The target is a phage-related protein from Sphingomonas.

Target sequence: MAQFPTQPVLSRGESPSLFDRVLEDNTVKSDTEGGYEFRRPRFTRARRITFTTGFIALPHADYQTIMAFEAAHTRSLPFTYFDYLHGTFHQVRFDEVKTKYVGVGRNRMWDITIKMTEV

Starting nanobody, numbered sequentially along the chain: QVQLVESGGGLVQAGGSLRLSCAVSGRIDSDDYFGWFRQAPGKEREFVATINWGNGLTLYADSVKGRFTISRDTAKNMVFLQMNSLKIEDTALYYCAVYEPDEDDPDYSRYEPAYWGQGTQVTVSS

This is the structural model for those sequences.
Amino acid sequence: MAQFPTQPVLSRGESPSLFDRVLEDNTVKSDTEGGYEFRRPRFTRARRITFTTGFIALPHADYQTIMAFEAAHTRSLPFTYFDYLHGTFHQVRFDEVKTKYVGVGRNRMWDITIKMTEV
Amino acid sequence: QVQLVESGGGLVQAGGSLRLSCAVSGRIDSDDYFGWFRQAPGKEREFVATINWGNGLTLYADSVKGRFTISRDTAKNMVFLQMNSLKIEDTALYYCAVYEPDEDDPDYSRYEPAYWGQGTQVTVSS
Repeated sequence: MAQFPTQPVLSRGESPSLFDRVLEDNTVKSDTEGGYEFRRPRFTRARRITFTTGFIALPHADYQTIMAFEAAHTRSLPFTYFDYLHGTFHQVRFDEVKTKYVGVGRNRMWDITIKMTEV
Repeated sequence: QVQLVESGGGLVQAGGSLRLSCAVSGRIDSDDYFGWFRQAPGKEREFVATINWGNGLTLYADSVKGRFTISRDTAKNMVFLQMNSLKIEDTALYYCAVYEPDEDDPDYSRYEPAYWGQGTQVTVSS
């Protein structure tokens, strides 16, 4: 299974200021008697993690590498992502990839924001 | 099935260098990742670096990039952590660990280190 591109394949790594992780909400609100509500688990499997990450001012060659990887793994093909803050490997699929051109003069550069969810 | 023994810890002045070693015994697959983690008193254990046994690709925590280098010697079954430009906040118990990916595991969607060493203490003084 392919791994999400890192250094040295890219000239620089993910931007830590863009990194976030969210556990899925696996609860169901119950009908209540006595005028209050409580939550219970919706399912018993481990809660999936959704990661947000990205790059700030990524050089164009690295942008092309990221976009080729996304094109190879669109929709149905999982890939391996390493959470470098927690030291864990995750099998994920892309949810969303946003790009914004931010080049200056001859320097073609991109901001990229990526969301991916555990399979 | 894998045993990991760390060595090389000690007391070092800020700005100094230290090299940690991890002796690996037992079965090693080329797909295995070996890593270093550390835990300071009163803090959660944190990732430092990892290396793939077969292809040598490395990953680092941002806090150590440019200062620490992970390496391995496949002939001697050793993993190393070269620590340069040490800071007081690098003081911790350092653990060697191994990831053993297994696509047949029902929890394959997420994997953490499978085996850990006992740790070696690194203390950085001013």

All structures and outcomes below were computed from models of the interface, not measured.

## Variant 1: Y33W

The binder's Tyr33, in CDR1, hydrogen-bonded to target Gln3 and packed against target Phe89. With tryptophan there, predicted binding was much stronger, and the variant became the baseline. Trp33 lost the hydrogen bond but lay against both residues, while binder Tyr99 gained contact with target Phe82. The broader ring probably filled this space better.

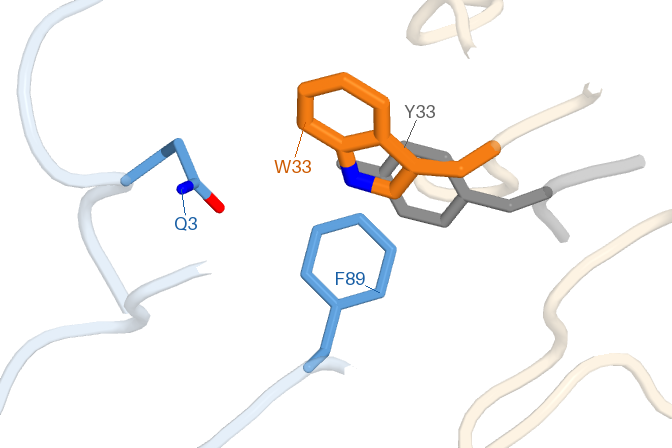
Y33W beside target Gln3 and Phe89, with the old side chain gray, the new one orange and target residues blue. These views use one predicted model apiece and draw its polar contacts as dashes; some don't hold up in repeat predictions, and the text doesn't count them.

## Variant 2: W33V

Valine replaced the binder's Trp33, which rested on target Gln3 and Phe89. The variant ranked far lower and was dropped. It had no reliable pose, perhaps because valine was too short to span those residues.

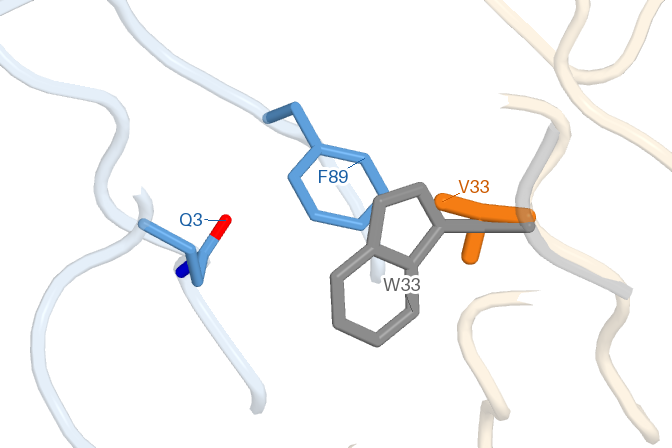
W33V laid onto the earlier pose, near target Gln3 and Phe89.

## Variant 3: Y108F

This mutation removed the hydroxyl from CDR3 Tyr108, which touched target Gln91. The ranking hardly moved, and tyrosine stayed. Phe108 made no consistent target contact, suggesting that this packing contributed little.

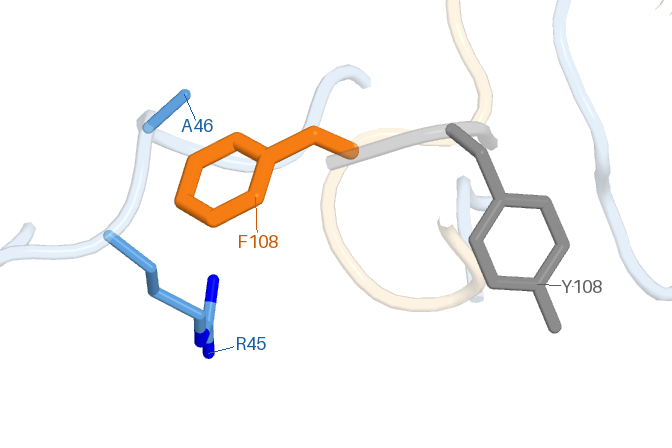
Y108F near target Arg45 and Ala46, with the old binder laid onto the new pose.

## Variant 4: L59P

CDR2 Leu59, nestled against target Thr6, Phe82 and Phe89, became proline. Predicted binding was much weaker, so leucine remained. Pro59 kept the Thr6 and Phe82 contacts but missed Phe89, and binder Phe37 lost touch with target Gly87. Proline's constrained backbone may have disturbed the neighboring framework.

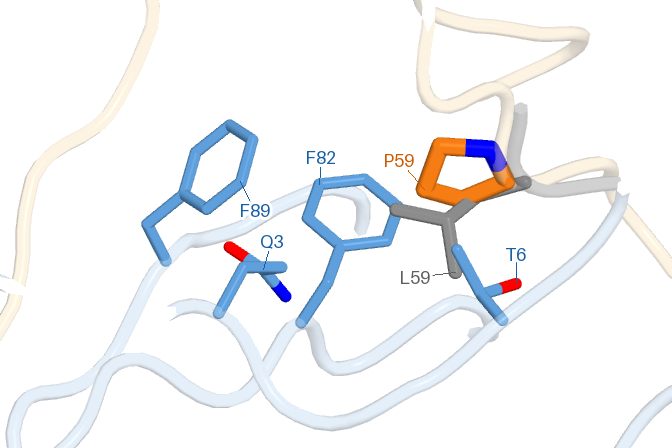
L59P among target Gln3, Thr6, Phe82 and Phe89.

## Variant 5: Y99S

Serine replaced CDR3 Tyr99, which contacted target Phe82, Gly87 and Phe89 and hydrogen-bonded to the Gly87 backbone. Far inferior by the score, the variant was discarded. No dependable pose emerged; serine likely could neither cover the aromatic patch nor reach that backbone.

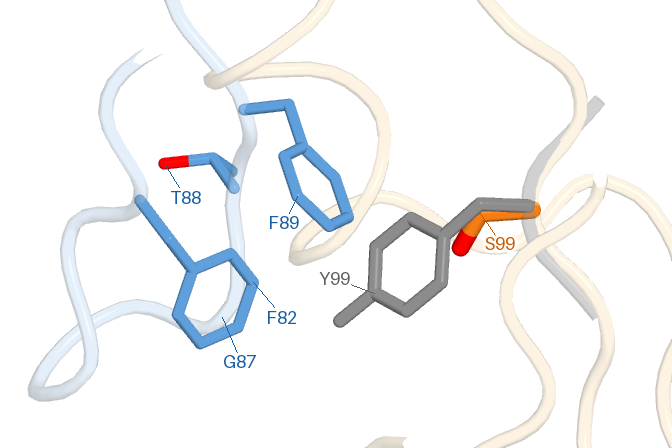
Y99S laid onto the earlier pose, by target Phe82, Gly87, Thr88 and Phe89.

## Variant 6: D107M

CDR3 Asp107, which had no stable target contact, became methionine. Predicted binding was essentially unchanged, and the baseline stood. Met107 found no partner either, so the position probably lay too far out for its chemistry to matter.

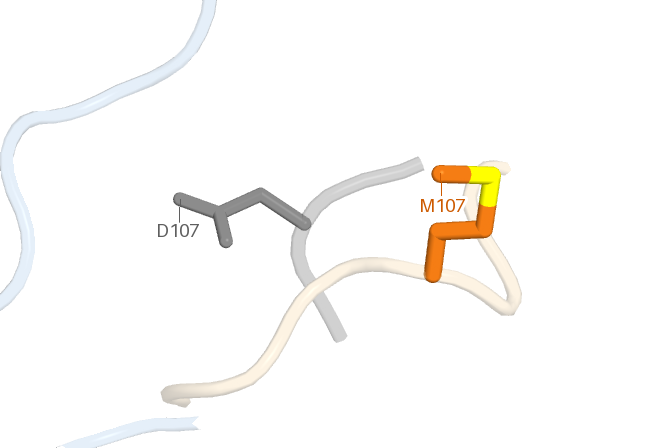
D107M with the old binder laid onto the new pose and no target residue close enough to draw.

## Variant 7: T58V

Valine replaced CDR2 Thr58, which made backbone hydrogen bonds to target Thr6 and Gln7, plus a side-chain bond to the Gln7 backbone. The variant ranked higher and became the baseline. Val58 kept the backbone bonds and traded the hydroxyl's bond for packing against Gln7, while binder Arg110 added packing with target Glu118. Nonpolar contact apparently served better than that hydroxyl.

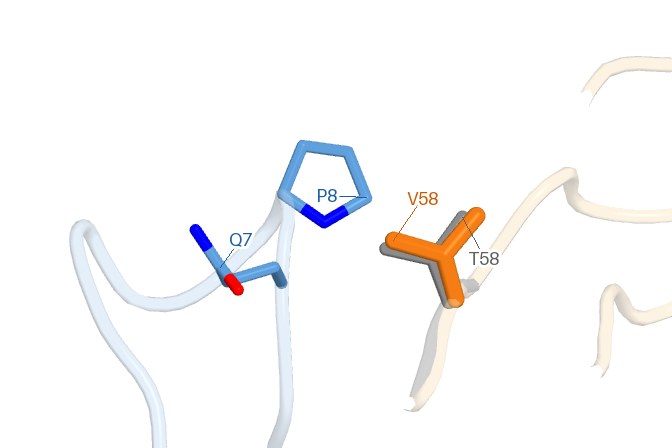
T58V beside target Gln7 and Pro8.

## Variant 8: W33L

Leucine took the place of binder Trp33, the ring against target Gln3 and Phe89. Predicted binding weakened sharply, and tryptophan was retained. The complex could not be modelled with confidence. Together with W33V, this suggested that the site needed a broad aromatic face as well as hydrophobicity.

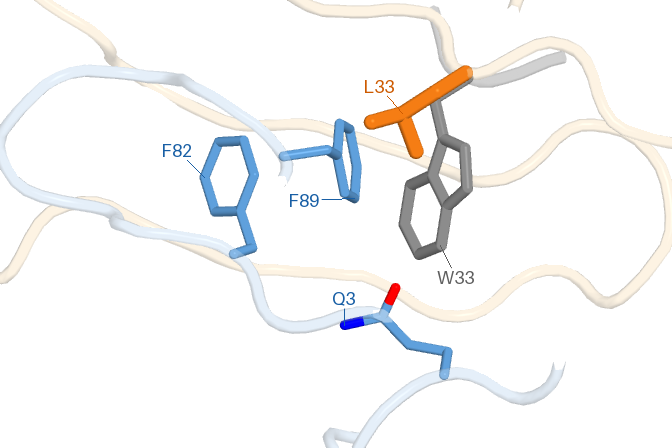
W33L laid onto the earlier pose, near target Gln3, Phe82 and Phe89.

## Variant 9: L57N, V58Y, L59V

Three CDR2 neighbors changed together. On the target, Leu57 had touched Gln3, Thr6 and Val9; Val58 had bonded to Thr6 and Gln7; and Leu59 had met Thr6 and Phe82. The combination was superior by the score and became the baseline.

Asn57 now touched target Pro8. Tyr58 lay against target Gln7 and Pro8, keeping the backbone bond only with Gln7, and Val59 preserved leucine's contacts. Binder Arg110 lost its packing with target Glu118. Covering Pro8 may have helped, but no single mutation could be credited.

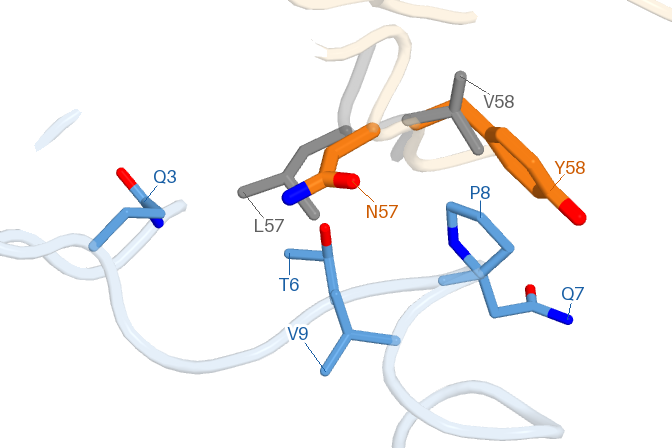
L57N and V58Y along target Gln3, Thr6, Gln7, Pro8 and Val9.

## Variant 10: G56A, Y99T, Y111R

Before these mutations, CDR2 Gly56 grazed target Pro8, and CDR3 Tyr99 covered target Phe82, Gly87 and Phe89. CDR3 Tyr111 met Phe89 through both packing and a backbone hydrogen bond. The variant ranked far lower, and none of its mutations was kept. It yielded no trustworthy pose. Given Y99S, losing Tyr99 was a plausible cause, though the other changes may have contributed.

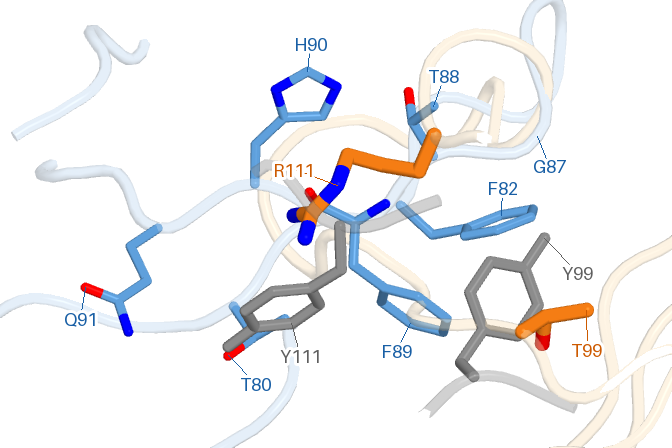
Y99T and Y111R laid onto the earlier pose, around target Phe82, Gly87, Phe89 and Gln91.

## Variant 11: Y111L

Binder Tyr111, packed against and backbone-bonded to target Phe89, became leucine. The variant was about level by the score, so tyrosine stayed. Leu111 preserved both interactions, and binder Arg110 regained packing with target Glu118. An aromatic ring seemed unnecessary here.

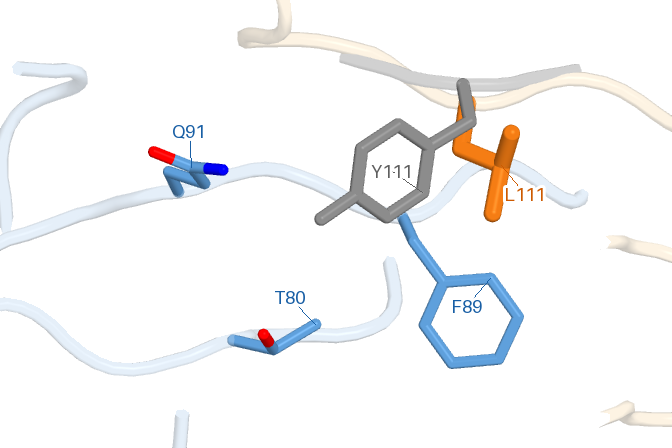
Y111L beside target Thr80, Phe89 and Gln91.

## Variant 12: Y58P, V59L, Y108N

In the baseline, binder Tyr58 bonded to the target's Gln7 backbone and covered Gln7 and Pro8. Binder Val59 met target Thr6 and Phe82, and binder Tyr108 touched target Gln91. Mutating all three made predicted binding much weaker, and the baseline held.

Pro58 only brushed Gln7 and Asn108 had no lasting contact, although Leu59 added target Phe89 and binder Arg110 packed against target Glu118. Binder Phe37, Asn57 and Tyr99 lost contact with target Gly87, Pro8 and Phe82, respectively. Proline, which lacks an amide hydrogen for backbone pairing, was the likeliest cause, but was not tested alone.

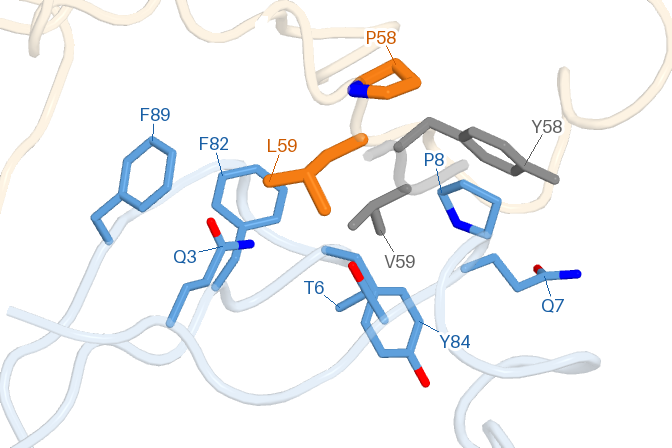
V59L and Y58P near target Thr6, Gln7, Pro8, Phe82 and Phe89.

## Variant 13: P113R

Arginine replaced CDR3 Pro113, which made only glancing contact with target Gly87. The result was far inferior by the score and was set aside. No confident placement was found. The small original contact did not explain this; proline may have shaped the loop, or arginine may not have fitted.

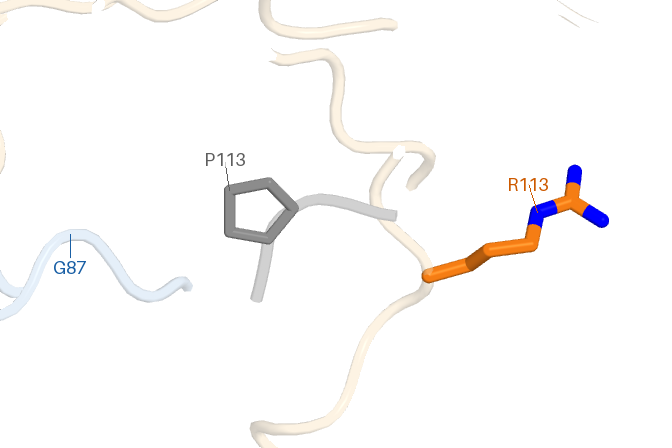
P113R laid onto the earlier pose, next to target Gly87.

## Variant 14: S109G

CDR3 Ser109, whose backbone hydrogen-bonded to that of target Gln91, became glycine. The two designs ranked about equally, and serine was kept. Gly109 made the same bond, suggesting that the main chain did the work.

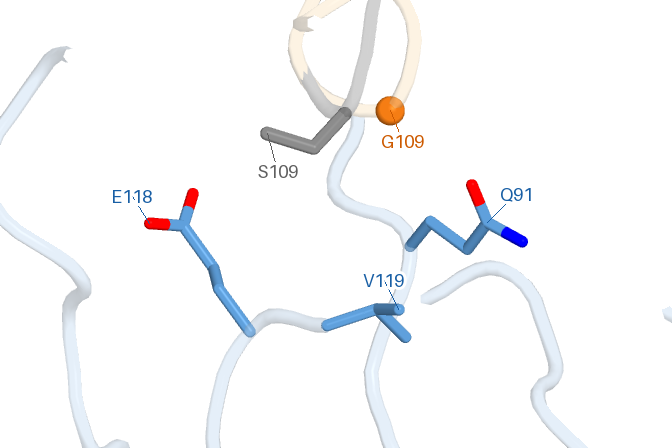
S109G near target Gln91, Glu118 and Val119.

## Variant 15: Y99V, D107A, S109D

These CDR3 mutations replaced Tyr99, seated on target Phe82, Gly87 and Phe89; Asp107, now just brushing target Ala46; and Ser109, backbone-paired with target Gln91. Predicted binding was far weaker, leaving the baseline in place. The pose was too uncertain to assign contacts. Losing Tyr99 was again the probable cause, although an effect of the shifted charge could not be excluded.

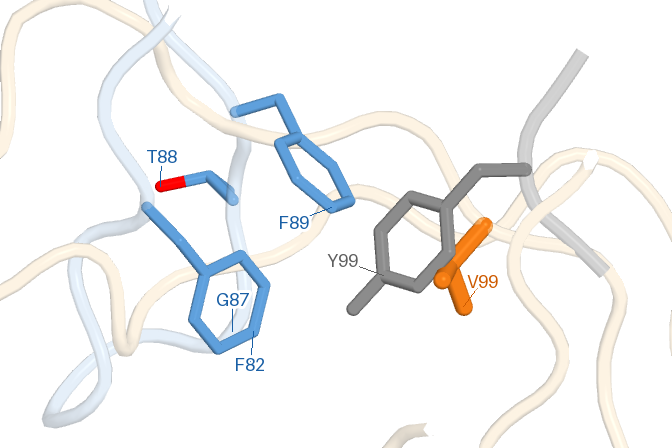
Y99V laid onto the earlier pose, by target Phe82, Gly87, Thr88 and Phe89.

## The resulting design

Variant 9 was the best overall and ranked far higher than the start, with a confidently predicted interface. It carried Y33W, L57N, T58Y (by way of valine) and L59V.

Final sequence: QVQLVESGGGLVQAGGSLRLSCAVSGRIDSDDWFGWFRQAPGKEREFVATINWGNGNYVYADSVKGRFTISRDTAKNMVFLQMNSLKIEDTALYYCAVYEPDEDDPDYSRYEPAYWGQGTQVTVSS

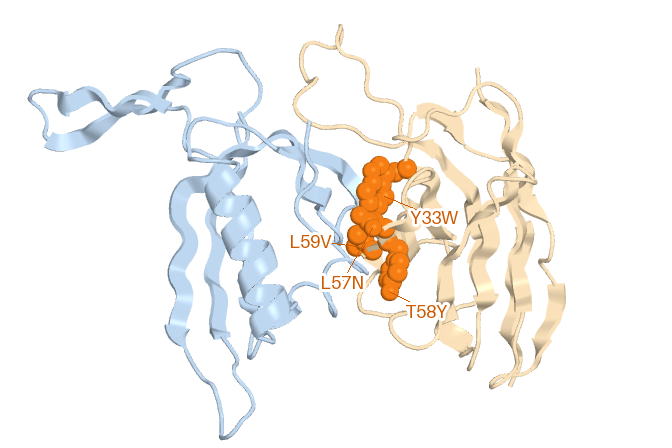
The final complex, with the target pale blue, the binder pale orange and side chains that differ from the start as orange spheres.

## What this target wants

The predictions favored aromatic cover for the target's Phe82, Gly87 and Phe89 patch, supplied by binder Trp33 and Tyr99 alongside framework Phe37 and Phe47. They also favored backbone pairing, from binder positions 58, 109 and 111 to target Gln7, Gln91 and Phe89, respectively. Position 58 suited a side chain able to pack, with tyrosine doing best in the company of Asn57 and Val59. Binder Arg110 supplied a salt bridge to target Glu118, though no substitute was tried.

Binder positions 107, 108, 109 and 111 tolerated the single mutations tested, without gain. The models argued against smaller, nonaromatic residues at 33 or 99, proline at 59 and probably 58, and arginine in place of Pro113.